The target is an F5/8 type C domain-containing protein from Chytriomycetaceae.

Target sequence: MASIISSDVKIKVSSTLNKDSKSFGKQYLTDGDLETCWNSDQGTSQWIIAEFPRSVSPSQVVLMFQGGFTSSQVLVFSAPSPLASSSPDWTQLTQLYPEDSNKLQTFDVASSAASAVRSLKFVFTECSDTYGRIVVYKLDVLGAAVE

Starting minibinder: QTEKEIKLKELLSQMHFLSRKAWKIVKRKEEKELEKKGVSEEEKKEILKKYAQLFLQSLDEARKIIKEKKIVDKKEALKVIIEEGMKAIKKANQ

The two are predicted to dock like this:
């Protein structure tokens, strides 16, 4: 069981603080550098989408937040193809319940229904920040490629 | 909600900026110590990755202290963050 977030996985985010991608952009979610982080803008609908170049079978999600800018509930959706964030065709796989902490947190997301995933969506539904900002130092997904 | 409680909320909303500033200071100090020990550039890189993770994890305690003592001054908060980060790194090296 290894990381399935490779350099050819496309990451999309709901927003970036002040639209300043250089300082706070989505590239910092998966760059392996804990000195950098993605900061969302304020709002009520924050999400991350990962689009895989091949079908995958995700097993675990790894998240590292900035405490105070977390979500106590994260909905995890999958799709067999790339989808727009607002698409009705996402299938909910599970719900995560992160702690409001800077700790590296790992969550099981394995499902028999998730054996041919091309996209994952993470929706942050219960933000600890009053203004709905999310700050993430690391997002990783562990699993296997599917052939 | 008092003026101090409002200022505390505002200070905490800036924790990720304060933590980045604190990490630059802690990283620089730890780099100098590793260079004195003569570790290779590759070994230094790996050790600093471990220290960055320990530093980030220490922010839970730093945030707790800031909340408990109602620290609203950025310089004072920065000192707490630096101290907790260095303490976490030192403890891990024991």
């Amino acid at each position: 069981m290894a990381s399935i977030i490779s350099s050819d996985v496309k990451i999309k985010v709901s927003s970036t603080l002040n639209k300043d991608s250089k300082s706070f952009g989505k590239q910092y979610l998966t760059d392996g550098d804990l000195e950098t982080c993605w900061n969302s803008d304020q709002g009520t609908s924050q999400w991350i989408i990962a689009e895989f170049p091949r079908s995958v079978s995700p097993s675990q999600v790894v998240l590292m937040f900035q405490g105070g800018f977390t979500s106590s509930q994260v909905l995890v959706f999958s799709a067999p193809s790339p989808l727009a964030s607002s698409s009705p065709d996402w299938t909910q796989l599970t719900q995560l319940y992160p702690e409001d902490s800077n700790k590296l947190q790992t969550f099981d997301v394995a499902s028999s229904a998730a054996s041919a995933v091309r996209s994952l969506k993470f929706v942050f539904t219960e933000c600890s920040d009053t203004y709905g900002r999310i700050v993430v130092y690391k997002l990783d997904v562990l699993g296997a490629a599917v052939e | 909600q008092t003026e101090k409680e409002i200022k505390l909320k505002e200070l905490l909303s800036q924790m990720h900026f304060l933590s980045r500033k604190a990490w630059k200071i802690v990283k620089r100090k730890e780099e100098k110590e590793l260079e004195k020990k003569g570790v290779s550039e590759e070994e230094k890189k790996e050790i600093l990755k471990k220290y960055a993770q320990l530093f980030l994890q220490s922010l839970d305690e730093a945030r707790k202290i800031i909340k408990e003592k109602k620290i609203v001054d950025k310089k004072e908060a920065l000192k707490v963050i630096i101290e907790e980060g260095m303490k976490a790194i030192k403890k891990a090296n024991q």

Every structure and every effect on binding described here is computed, not measured.

## Round 1: F17N and K27M

What happens when the binder's first helix takes F17N and K27M?

Result: The pair is predicted to destabilize the complex, so the starting design remains the running best. F17 packed against target F24, and K27 formed a salt bridge with target E35. Neither replacement keeps a steady contact, and binder H16 loses its hydrogen bond to target N39. Either mutation could be responsible.

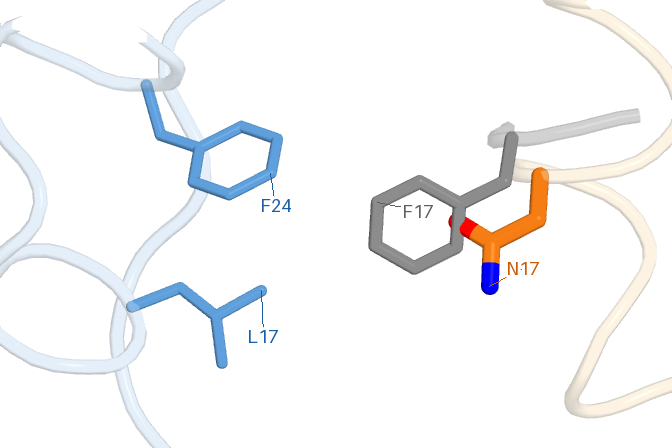
F17N beside target L17 and F24, with the old side chain gray, the new one orange and target residues blue. In every panel, a dashed line is a polar contact in that particular model; some don't hold up in repeat predictions, and the text doesn't count them.

## Round 2: L12Q and L59R

How do two leucines, one on each interface helix, take to becoming polar through L12Q and L59R?

Result: This is a poorer predicted binder and is dropped. Position 12 still grazes target F69, and position 59 still packs against target N102. The cost may lie elsewhere: although new contacts appear, binder L56 leaves target L34 and binder R63 loses its hydrogen bond to the backbone of target D100.

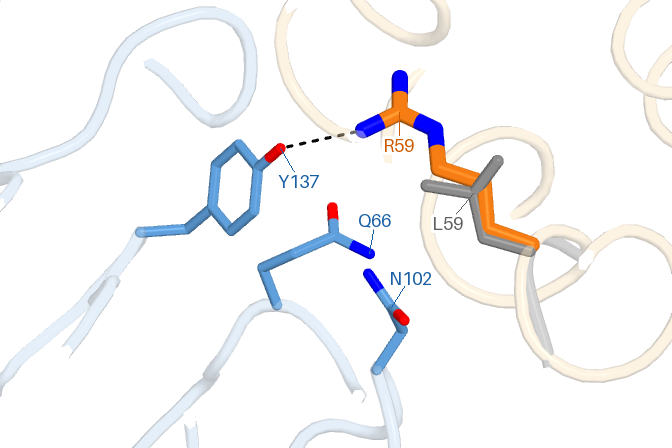
L59R with target Q66, N102 and Y137.

## Round 3: Q53N and D60E

What do Q53N and D60E do on the second helix?

Result: They are predicted to be severely damaging and are discarded. Q53 rested on target L34, while D60 hydrogen-bonded to target S101 and the backbone of N102. Glutamate keeps the charge but may reach too far for that loop. With no reliable binding pose for the variant, this is only an inference.

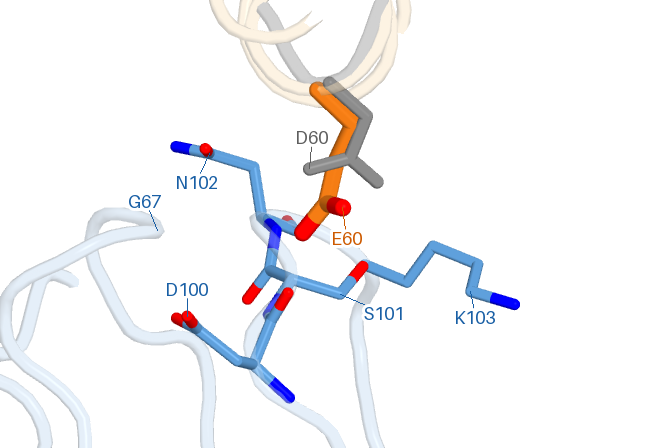
D60E, overlaid on the earlier design's pose, with target G67 and D100 through K103.

## Round 4: W23H and R63T

Does shrinking two large side chains with W23H and R63T matter?

Result: The pair is predicted to be tolerated, with essentially no change, and the running best stands. H23 still packs against target E35 but lacks tryptophan's hydrogen bond. T63 gives up arginine's contacts with target G67 and D100, including a salt bridge. Binder D60 gains a hydrogen bond to target N102, which may compensate.

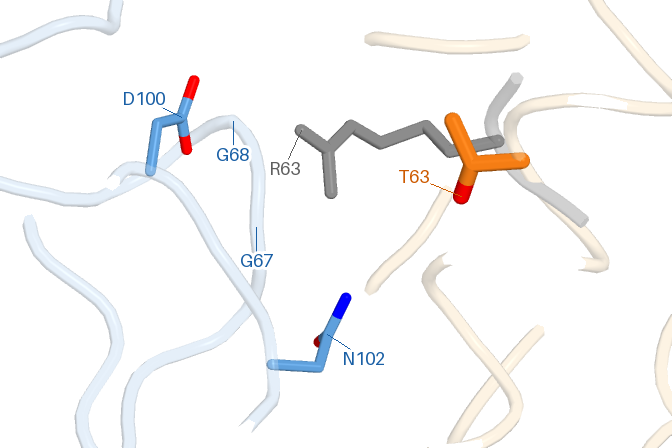
R63T with target G67, G68, D100 and N102.

## Round 5: Q14H and Q53A

What comes of replacing two glutamines through Q14H and Q53A?

Result: The mutations are predicted to stabilize the complex, and both enter the running best. Position 14 has no steady target contact before or after, and A53 only brushes target L34, where glutamine packed. These contacts do not explain the gain, though alanine generally favors a helix.

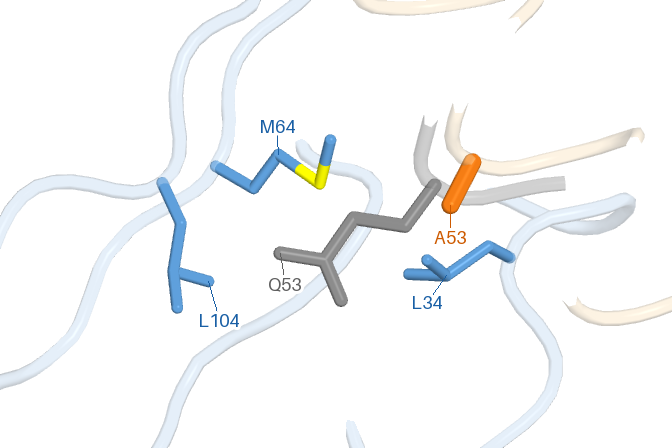
Q53A with target L34, M64 and L104.

## Round 6: H16N and Q57N

How does the binder fare with two new asparagines, H16N and Q57N?

Result: It is a better predicted binder and becomes the running best. H16 hydrogen-bonded to target N39 and packed against Q66, F69 and V135. N16 trades that packing for hydrogen bonds to three target residues: N39, Q66 and Y137. A compact amide that both donates and accepts plausibly suits this polar cluster.

N57 only skims target M64, N102 and K103, while binder R20 gains a hydrogen bond to the backbone of target S23. The gain belongs to the pair, since neither mutation is tested alone.

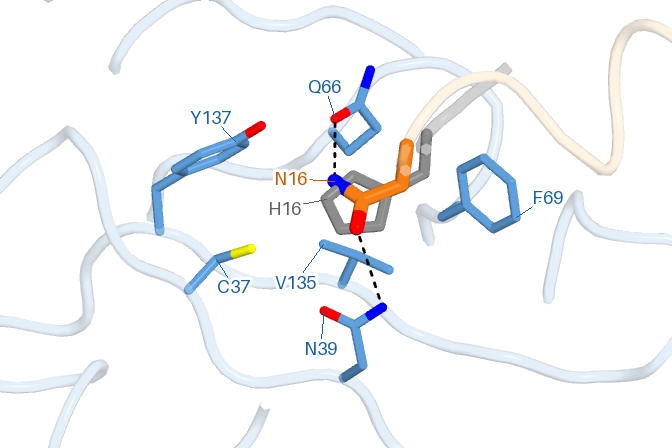
H16N among target C37, N39, Q66, F69, V135 and Y137.

## Round 7: K27E and N57Q

What if K27E reverses a charge while N57Q restores the original glutamine?

Result: The combination is predicted to destabilize the complex sharply and is set aside. No dependable pose emerges. K27E is the likelier cause, since it swaps the salt bridge to target E35 for two like charges, whereas earlier designs accommodated Q57.

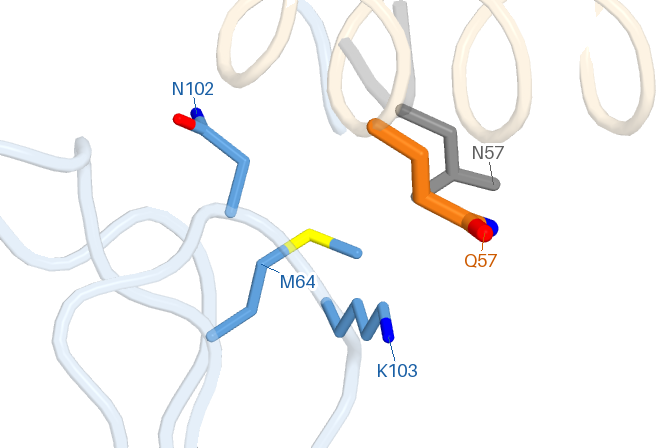
N57Q with target M64, N102 and K103.

## Round 8: L59T and D60N

What is the effect of the neighboring mutations L59T and D60N?

Result: A far poorer predicted binder emerges, leaving the running best unchanged. Both original residues touched the target's S101–N102 loop, and the variant cannot be placed with confidence. Asparagine lacks aspartate's charge and one of its acceptor oxygens, while threonine is less suited to a helix than leucine. Either could matter.

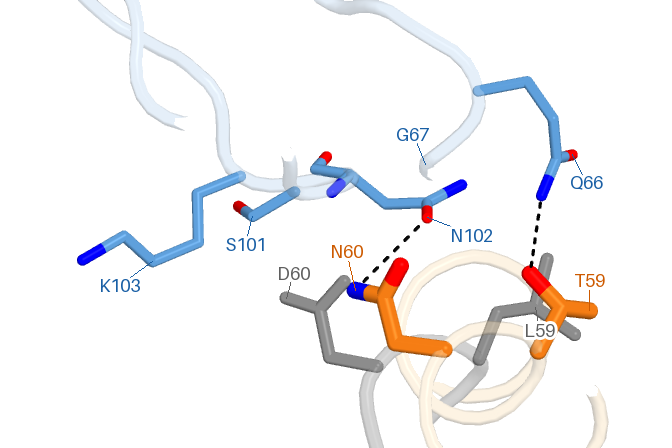
D60N and L59T with target Q66, G67, S101, N102 and K103.

## Round 9: S13M and R63Y

How do S13M on the first helix and R63Y on the second play out?

Result: They are predicted to be highly damaging and are not kept. S13 lay against target Y131, its backbone hydrogen-bonded to target R133, so methionine may crowd that spot. A rigid tyrosine may also fit poorly beside target G67 and D100. The pose is too uncertain to tell.

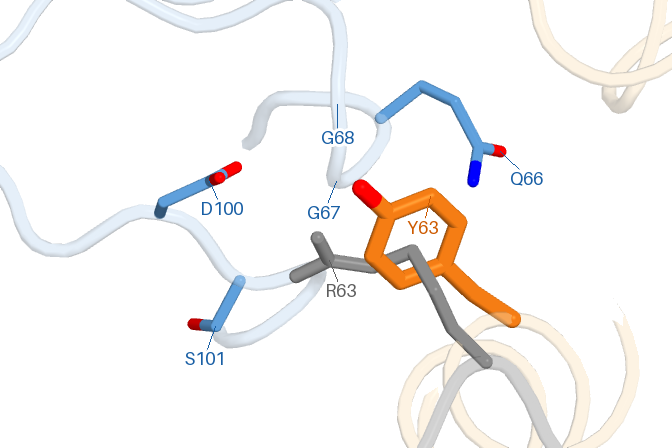
R63Y with target Q66, G67, G68, D100 and S101.

## Round 10: R20K and R63Y

What does R63Y do when paired with R20K?

Result: This pair is predicted to destabilize the complex greatly, so the running best holds. R20 packed against target F24 and hydrogen-bonded to the backbone of S23, but K20 makes only glancing contacts. Y63 rests on target G68 and loses D100. Because T63 also lost D100 and was tolerated, the ring's bulk or the change at 20 seems a likelier explanation.

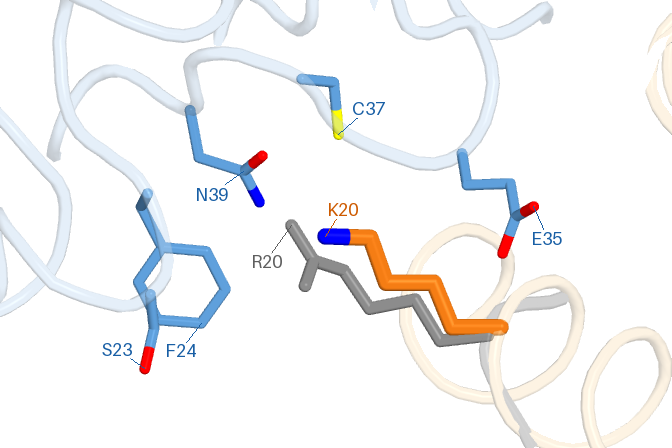
R20K with target S23, F24, E35, C37 and N39.

## Round 11: A53I and D60E

How does D60E fare alongside A53I?

Result: The variant is a much poorer predicted binder and is dropped. I53 packs against target L34. E60 keeps the hydrogen bond to the backbone of target N102 but loses the one to S101. Binder N16 also loses its bonds to target Q66 and Y137, suggesting that the larger side chains shift the binder on the surface.

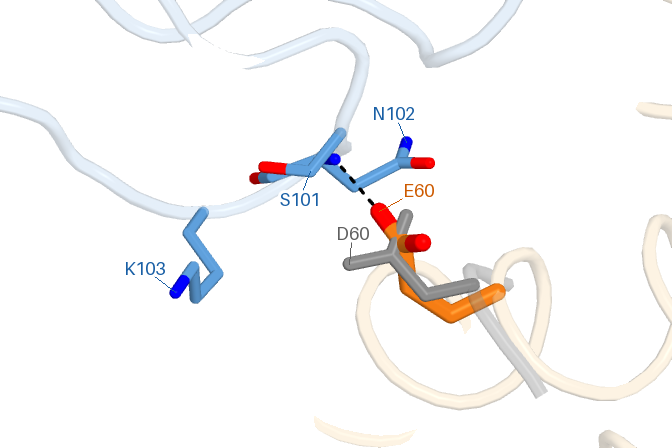
D60E with target S101, N102 and K103.

## Round 12: L11V and A52I

What follows from two hydrophobic swaps, L11V and A52I?

Result: They are predicted to be advantageous, and both join the running best. A52 only grazed target E35, whereas I52 packs against both L34 and E35. Extra nonpolar contact is a plausible source of the gain. Position 11 makes no steady target contact either way, though an indirect effect remains possible.

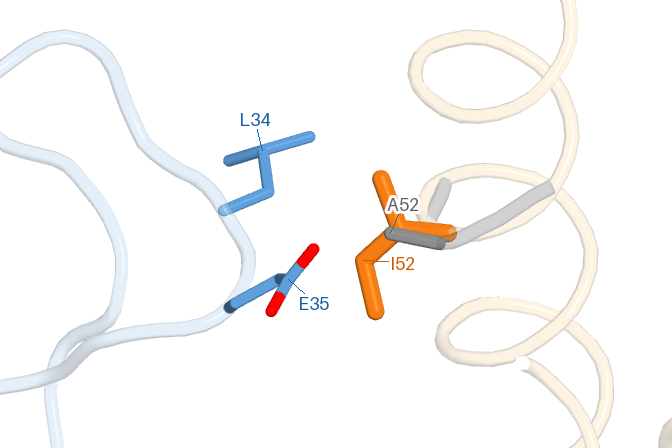
A52I with target L34 and E35.

## Round 13: R20W and L56F

What happens when R20W and L56F bring in aromatic rings?

Result: The pair is predicted to be very damaging and is discarded. L56 packed against target L34, M64 and Y137, but F56 loses M64. W20 abandons target S23 and F24 and just brushes E35. Binder N16 and S19 also lose hydrogen bonds to target Q66, as does N16 to Y137, perhaps because the rings disturb the fit.

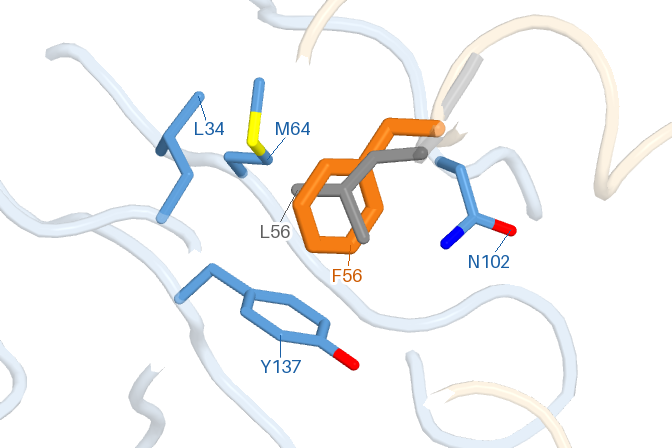
L56F with target L34, M64, N102 and Y137.

## Round 14: L12F and L56K

How does the complex respond to L12F and L56K?

Result: They are predicted to destabilize it substantially, and the running best stays. F12, like leucine, scarcely reaches target F69. K56 keeps target M64 and Y137 but loses L34, and its charge probably suits this hydrophobic patch poorly.

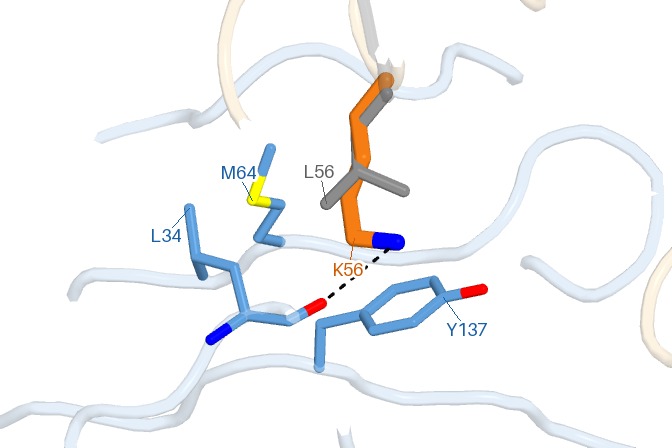
L56K with target L34, M64 and Y137.

## Round 15: I52L and D60L

What do two new leucines, I52L and D60L, do on the second helix?

Result: The design is a far poorer predicted binder and is not kept. It has no trustworthy pose. Leucine cannot supply D60's side-chain hydrogen bonds to target S101 and N102, which makes D60L the main suspect, though I52L may also alter the packing on target L34.

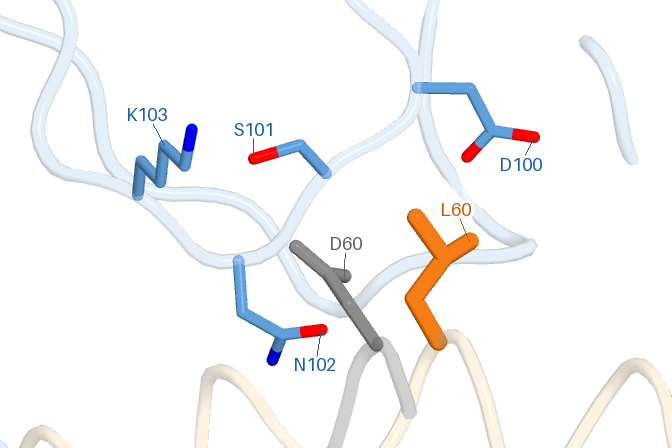
D60L with target D100, S101, N102 and K103.

## What the target wants

The best design comes from round 12 and carries L11V, Q14H, H16N, A52I, Q53A and Q57N. It is a far better predicted binder than the start, with a confidently modelled interface.

Final sequence: QTEKEIKLKEVLSHMNFLSRKAWKIVKRKEEKELEKKGVSEEEKKEILKKYIALFLNSLDEARKIIKEKKIVDKKEALKVIIEEGMKAIKKANQ

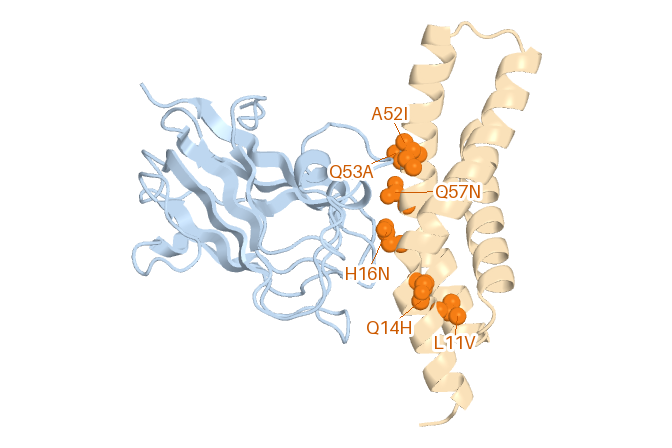
The final complex, with the target pale blue, the binder pale orange and side chains that differ from the start as orange spheres.

Mutations came in pairs, so preferences at single positions are inferences. On the binder's first helix, the predictions favor a small polar amide at 16 for target N39, Q66 and Y137, supported by S19. They also favor arginine at 20 for target S23 and F24, and a positive charge at 27 for target E35.

On the second helix, they favor isoleucine at 52 and leucine at 56 over the hydrophobic patch around target L34, with a small alanine at 53. Aspartate at 60 appears central to holding target S101 and N102, as every variant replacing it is predicted to bind far worse. W23 and R63 seem more negotiable.

The predictions argue against a longer or uncharged residue at 60, a ring or a charge at 56, an acid at 27 and tyrosine at 63.